Scientist: The target is the recombination protein NinB from Pseudomonadota: MRDAIAAKQLWAFLRANWHALAVAGKPLAVTVAEHKAKRSGEQNRLYWALLAEVAESAWVDGRQFSRDAWHAHFAGEFIGFEETPGGHRVPISTTTLSVAEFSTYIERVQQYASEHLGIETCIA

The starting nanobody, numbered sequentially like the target, is: QVQLQESGGGLVQAGGSLRLSCAASGTTSRYFRTGWYRQAPGKQREWVAGIIGFGIIAYADFVKGRFTISRDNAKNTVFLQMNSLKPEDTAVYYCNRSRSADDVDNGPWGKGTQVTVSS

Folding the sequences together gives this model.
Amino acid sequence: MRDAIAAKQLWAFLRANWHALAVAGKPLAVTVAEHKAKRSGEQNRLYWALLAEVAESAWVDGRQFSRDAWHAHFAGEFIGFEETPGGHRVPISTTTLSVAEFSTYIERVQQYASEHLGIETCIA
Amino acid sequence: QVQLQESGGGLVQAGGSLRLSCAASGTTSRYFRTGWYRQAPGKQREWVAGIIGFGIIAYADFVKGRFTISRDNAKNTVFLQMNSLKPEDTAVYYCNRSRSADDVDNGPWGKGTQVTVSS
Repeated sequence: MRDAIAAKQLWAFLRANWHALAVAGKPLAVTVAEHKAKRSGEQNRLYWALLAEVAESAWVDGRQFSRDAWHAHFAGEFIGFEETPGGHRVPISTTTLSVAEFSTYIERVQQYASEHLGIETCIA
Repeated sequence: QVQLQESGGGLVQAGGSLRLSCAASGTTSRYFRTGWYRQAPGKQREWVAGIIGFGIIAYADFVKGRFTISRDNAKNTVFLQMNSLKPEDTAVYYCNRSRSADDVDNGPWGKGTQVTVSS
């Protein structure tokens, strides 16, 4: 919800309709969540599937790593780091990326997996 | 506070090239995205290209390989090399720094540089 007009319209709809729908056996369910661009849900699902394949298949010096570990590695390697107040570094979140930027990032992860880990991954 | 200055615009014939620069003064460490945007008269501002961190780069579909974004970290400057320019590329070009793709309007903008492509 982006402005006061949209909020008023939502409230007016709820106020006008909730009782009649409830009595008719069709009560309203209202979910309030932070709005996210459509691309983040679909791309994020595909990204984590890619990481699952990497985590299952890749061995680095005789060790395997979790999806979260690979996520942190790739984000830091390809996007970068930001500093914490204590001077430590954390990977920049993929949530800062637009649709087009995230697509480029995913392509780099796929290329890395193919070239350096010997993993062929498929993203629809 | 961060200030951005675009330069490199001008009048060019179709098929020609221009190199735009976006120089930042002040600290930019919290703004790890730089975007190029353009606005033609009567149209909404549209995204052209972006660079995040050390190398995540993306372009709008209409660029079609004609533009290249690059960065000189030592000079705190981001460039847009525009080749094979078309009259449709005529616009004021702006740079923006932001922390997130969703937060572009809250970051600093430059004042823009005019690009005019004659047929």

Colleague: All the structures and outcomes we discuss are computed predictions, plausible but unverified by measurement.

Scientist: For the first step, can the F54K variant be expected to out-bind the starting design?

Colleague: Yes, it can, and it becomes the working design. In the binder's CDR2, Phe54 makes a backbone-to-backbone hydrogen bond with target Ile79. Lysine keeps that, adds a hydrogen bond to the target's Gly76 backbone and rests against Ile79 and Gly80, though binder Ile56 loses target Arg108. A long, flexible side chain with a polar tip probably suits this exposed backbone.

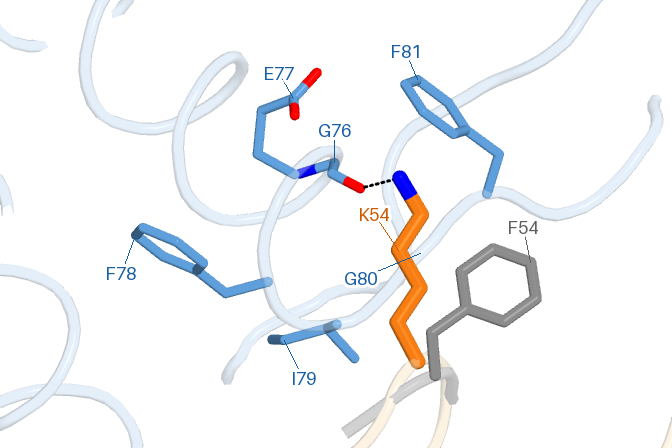
F54K beside target residues Gly76 to Phe81, with the old side chain gray, the new one orange and the target's residues blue. Throughout, dashed lines are the polar contacts of just the one model drawn; a bond that most other predictions lack is treated as absent in the text.

Scientist: Is the D102E variant predicted to hold on to the target more tightly?

Colleague: Seemingly not; its grip stays similar, so Asp102 remains. Either acid at this CDR3 position only grazes target Lys36, and the extra length brings no salt bridge. Binder Ile56 regains target Arg108 without evident benefit.

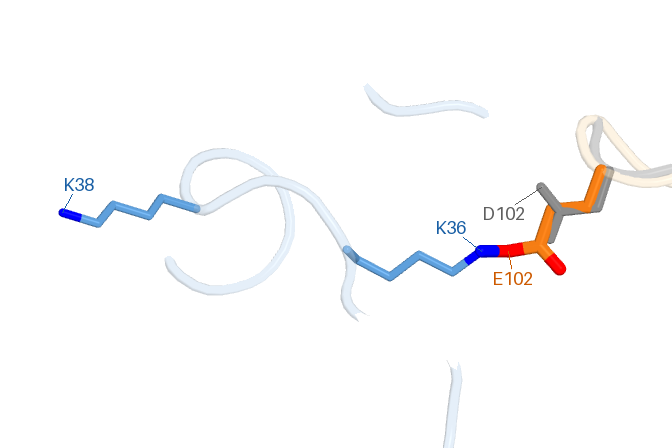
D102E with target Lys36 and Lys38.

Scientist: Could you tell me whether G53K improves the predicted affinity?

Colleague: No, it is steady, and Gly53 stays. This CDR2 glycine just brushes target Ile79, while lysine hydrogen-bonds to the target's Phe81 backbone. Binder Lys54 gains target Phe78 but loses its bond to Gly76, and binder Ile56 regains target Arg108. The gains and losses may cancel.

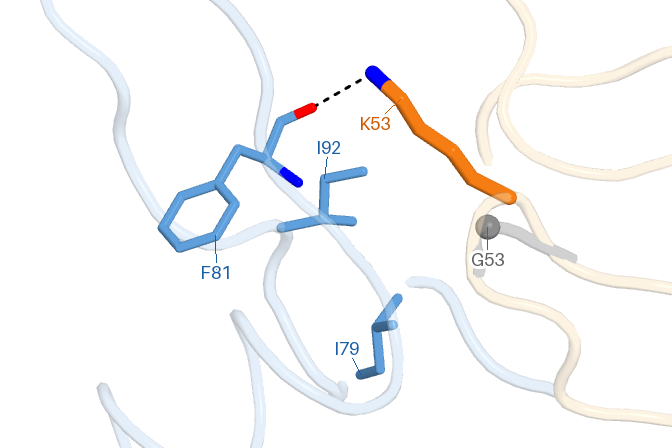
G53K with target Ile79, Phe81 and Ile92.

Scientist: Can R33Y out-bind the working design in the predictions?

Colleague: No, it falls far short and is dropped. Arg33, in CDR1, forms a salt bridge with target Glu101, which uncharged tyrosine cannot reproduce. The variant has no reliable placement on the target, which suggests that this charge pair anchors the binder.

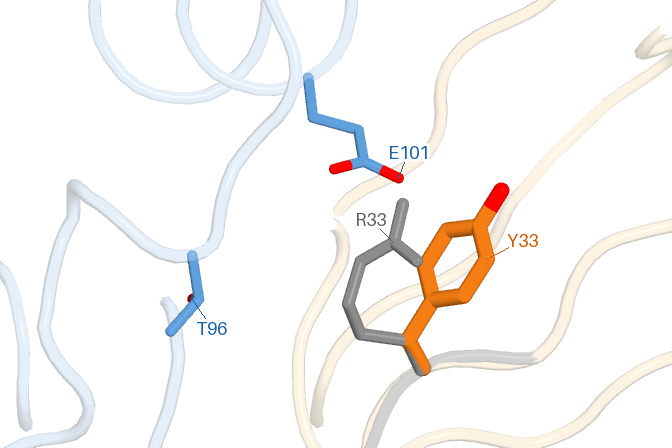
R33Y laid onto the earlier design's pose, with target Thr96 and Glu101.

Scientist: Does I52S give a tighter modelled hold?

Colleague: Seemingly not; the grip loosens greatly, so we keep Ile52. This CDR2 residue lightly touches target Ile79, Leu97 and Glu101, and with serine the binding arrangement becomes uncertain. Such faint contacts hardly explain the loss, but isoleucine's nonpolar bulk and shape may support the loop.

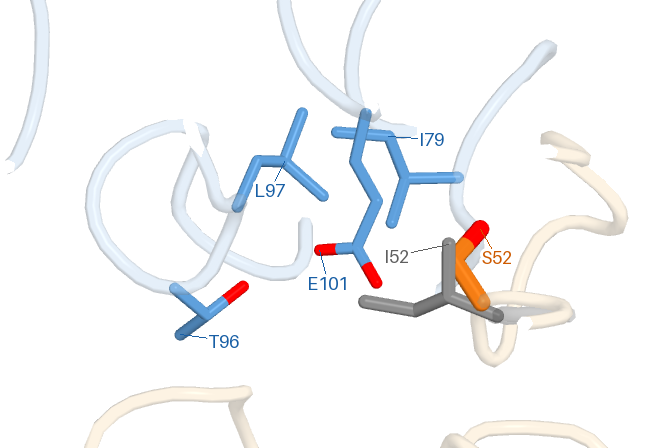
I52S laid onto the earlier design's pose, with target Ile79, Thr96, Leu97 and Glu101.

Scientist: Would I56L improve the computed affinity?

Colleague: Yes, it improves, and Leu56 joins Lys54 in the working design. In CDR2, Ile56 lies against target Phe78, Ile79, Glu101, Thr104 and Tyr105. Leucine keeps Thr104 and Tyr105 and trades the rest for Leu97. Binder Lys54 also loses its hydrogen bond to target Gly76, and binder Ile57 its backbone bond to Thr104. With contacts lost overall, the gain may come from a better fit, as leucine branches farther from the backbone.

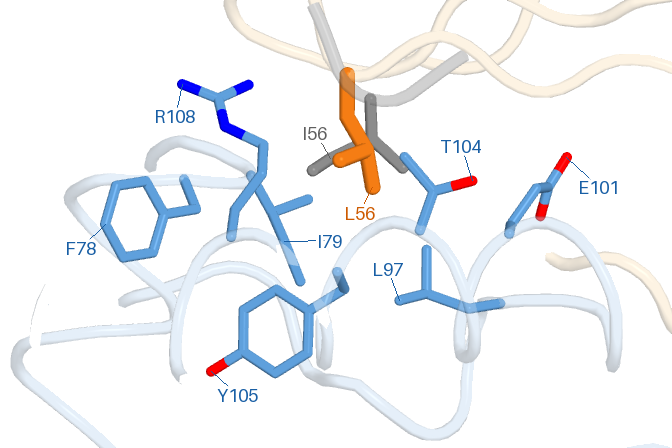
I56L with target Phe78, Ile79, Leu97, Glu101, Thr104, Tyr105 and Arg108.

Scientist: Can Y59K be expected to beat that design?

Colleague: No, it ties, and Tyr59 stays. Neither side chain at this CDR2 position makes lasting contact with the target, so the new charge apparently finds no partner.

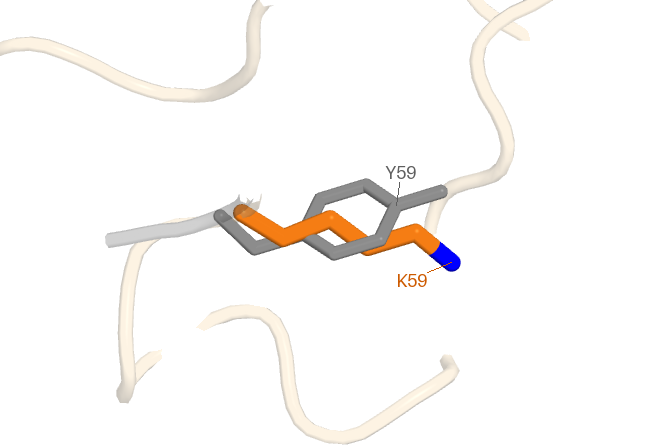
Y59K, with no target residue close enough to be drawn.

Scientist: Does the I57V variant hold on more tightly in the model?

Colleague: Seemingly not; its grip is much the same, so we retain Ile57. Both residues only skim target Thr104 from CDR2. Valine is similarly branched and nonpolar, and the carbon it lacks seems to contribute little.

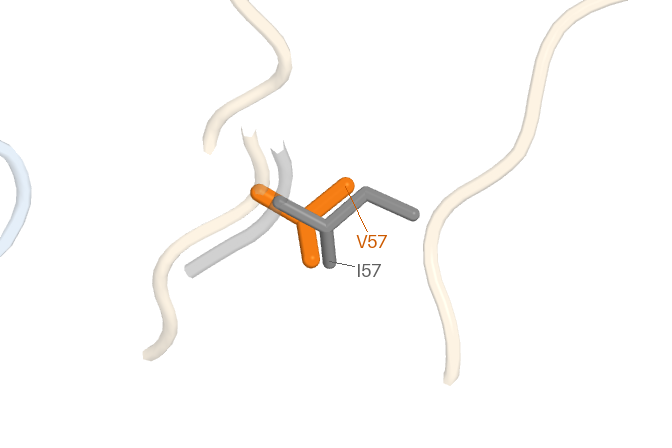
I57V, with no target residue near enough to appear.

Scientist: I'd like to know whether I52L improves the predicted affinity.

Colleague: No, it drops, and the change is discarded. Binder Ile52 now rests against target Glu101. Leucine keeps that and adds Leu97, but binder Lys54 loses a hydrogen bond it now makes to the target's Glu77 backbone. Taken with the serine result, this suggests that the position needs isoleucine's shape as well as its nonpolar bulk.

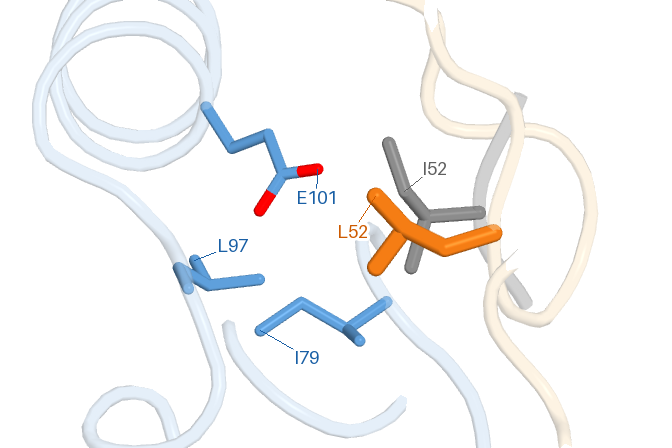
I52L with target Ile79, Leu97 and Glu101.

Scientist: Can the R99F variant out-bind the working design, as modelled?

Colleague: Yes, it can, so Phe99 is carried forward with Lys54 and Leu56. In CDR3, Arg99 forms a salt bridge with target Glu82. Phenylalanine gives that up and only grazes target Thr96, while Arg30 in the binder's CDR1 gains a salt bridge with target Glu83. The benefit may therefore be indirect, with the loops settling into a better charge pairing.

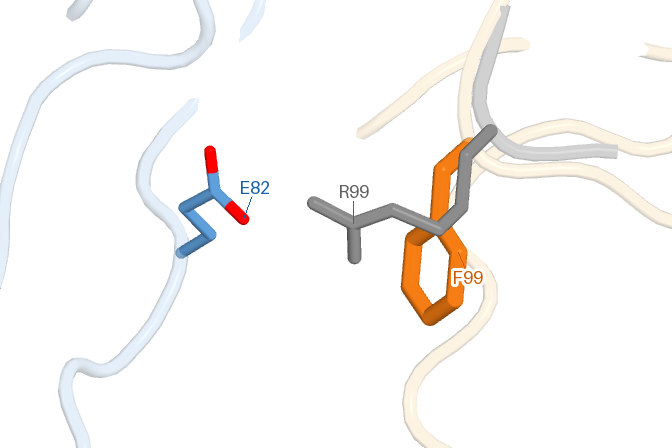
R99F with target Glu82.

Scientist: Is G50P expected to tighten the hold?

Colleague: Seemingly not; the grip stays similar, and Gly50 remains. Glycine at this CDR2 position has no persistent target contact, whereas proline meets target Glu101. Binder Phe32 also gains target Glu82, and binder Ile52 gains Leu97. The contacts don't explain why these additions bring no benefit.

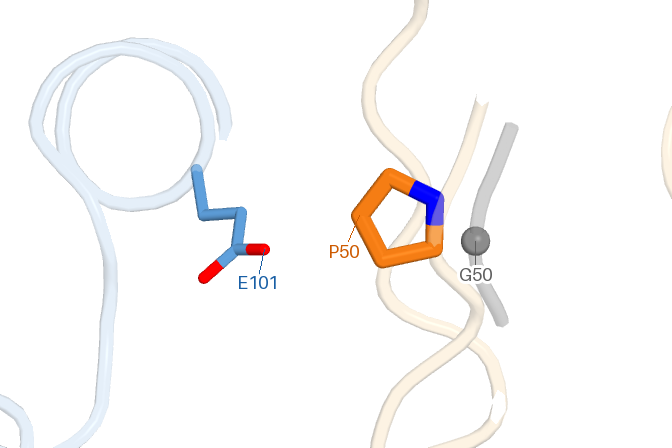
G50P with target Glu101.

Scientist: Can you say whether I57P improves the computed affinity?

Colleague: No, it drops sharply, so Ile57 stays. Proline turns a glancing contact with target Thr104 into a backbone hydrogen bond, and binder Ile52 gains target Leu97. However, the Arg30 bridge to target Glu83 disappears, binder Lys54 stops leaning on target Glu77, and binder Leu56 leaves Leu97. Since valine is tolerated here, proline's rigid ring probably distorts CDR2.

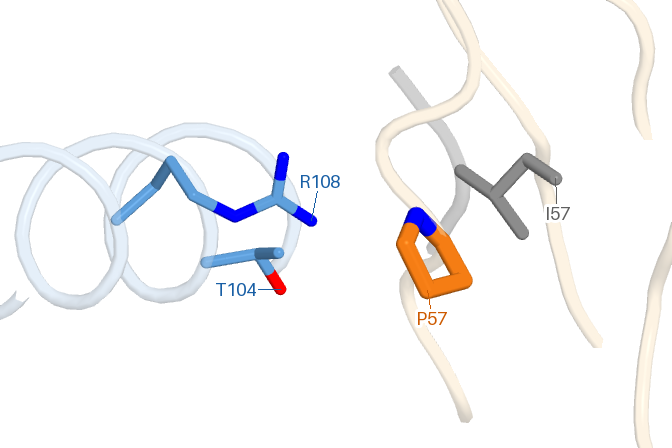
I57P with target Thr104 and Arg108.

Scientist: Can F32E be expected to outdo the working design?

Colleague: No, it falls far short and is set aside. Phe32, in CDR1, lies against target Ile92 and Thr96, while glutamate finds no stable contact. Binder Tyr31 picks up Ile92, but binder Arg30 loses its bridge to target Glu83, and binder Lys54 its packing against Glu77. An acid likely suits neither the nonpolar patch nor the target's nearby Glu82.

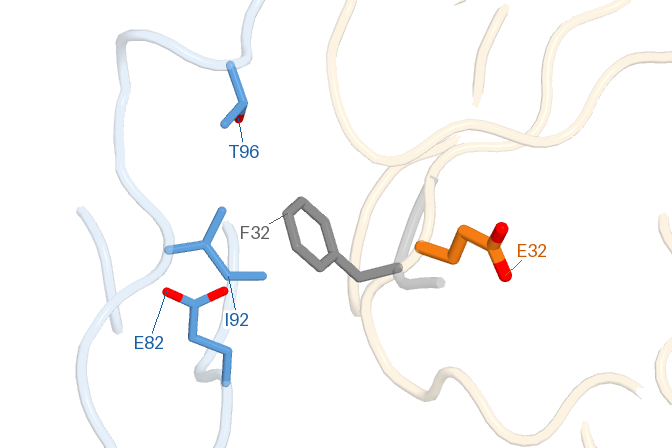
F32E with target Glu82, Ile92 and Thr96.

Scientist: Does the G53A variant have a tighter predicted hold?

Colleague: Seemingly not; its grip loosens, and we keep Gly53. The binder's glycine now brushes target Ile79 and Ile92, and alanine brushes only Ile79. That difference explains little. The loop may favor glycine's flexibility, with lysine's hydrogen bond offsetting the cost in the earlier design.

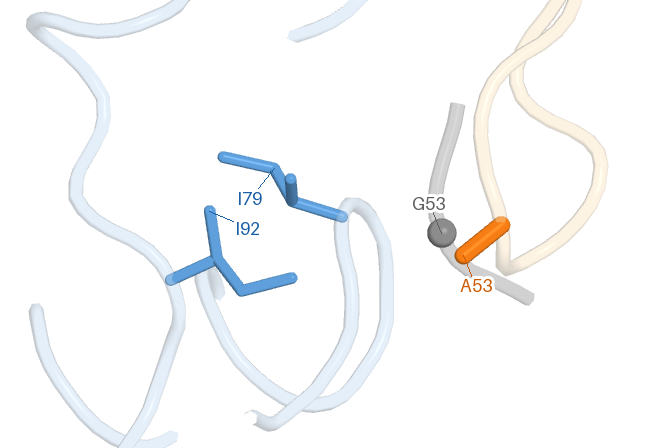
G53A with target Ile79 and Ile92.

Scientist: And would G53V improve the modelled affinity?

Colleague: No, it drops steeply, so Gly53 stays. Valine skims target Ile79 and Gly80 in place of Ile79 and Ile92, and binder Ile52 shifts from target Glu101 to Ile79. Binder Arg30 loses its bridge to target Glu83, and binder Arg33 loses a hydrogen bond to the target's Thr96 backbone. Branching so close to the backbone may displace the loops in a way that slender lysine avoids.

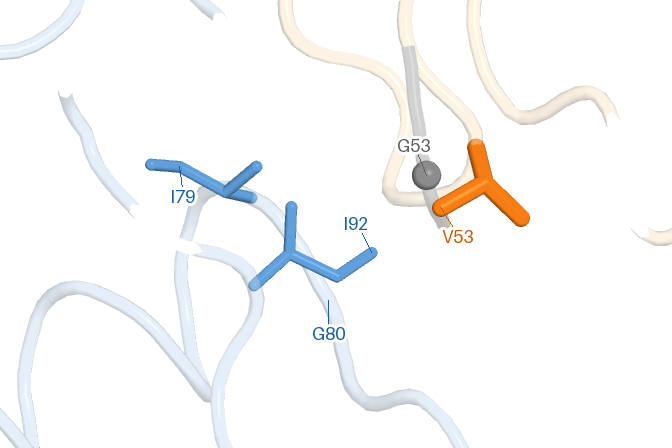
G53V with target Ile79, Gly80 and Ile92.

Scientist: Which design comes out best overall?

Colleague: The one carrying F54K, I56L and R99F. It is predicted to bind far better than the start, with moderate confidence in its interface: QVQLQESGGGLVQAGGSLRLSCAASGTTSRYFRTGWYRQAPGKQREWVAGIIGKGLIAYADFVKGRFTISRDNAKNTVFLQMNSLKPEDTAVYYCNRSFSADDVDNGPWGKGTQVTVSS

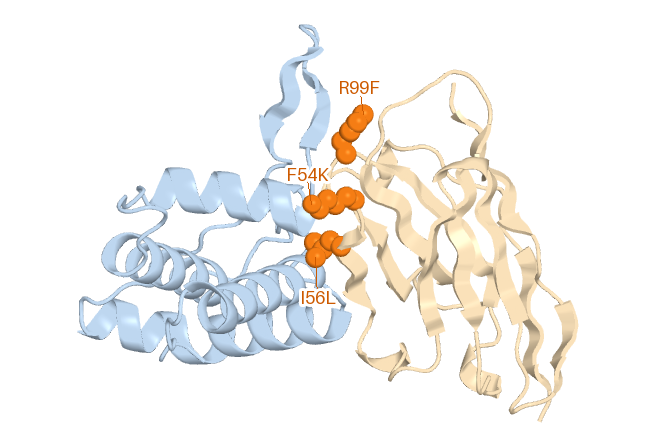
The whole final complex, with the target pale blue, the binder pale orange and the side chains changed by F54K, I56L and R99F as orange spheres.

Scientist: So what does this target want from a binder?

Colleague: The predictions favor positive charges facing its acids, with binder Arg33 at target Glu101 and Arg30 at Glu83. The bridge to Glu82 is dispensable, as phenylalanine does better at binder position 99. Binder position 54 favors lysine along the target's backbone from Glu77 to Gly80.

They also favor well-fitted nonpolar side chains: binder Phe32 against target Ile92 and Thr96, Ile52 against Glu101, and Leu56 against Leu97, Thr104 and Tyr105. The binder's Trp47, Ala58, Ser100 and Ala101 complete the contact along target Thr96 to Glu101, though no step tests them.

On the binder, the predictions argue against an acid at 32, tyrosine at 33, serine or leucine at 52, alanine or valine at 53, and proline at 57. An added contact alone is a poor guide, since it can cost others across the loops.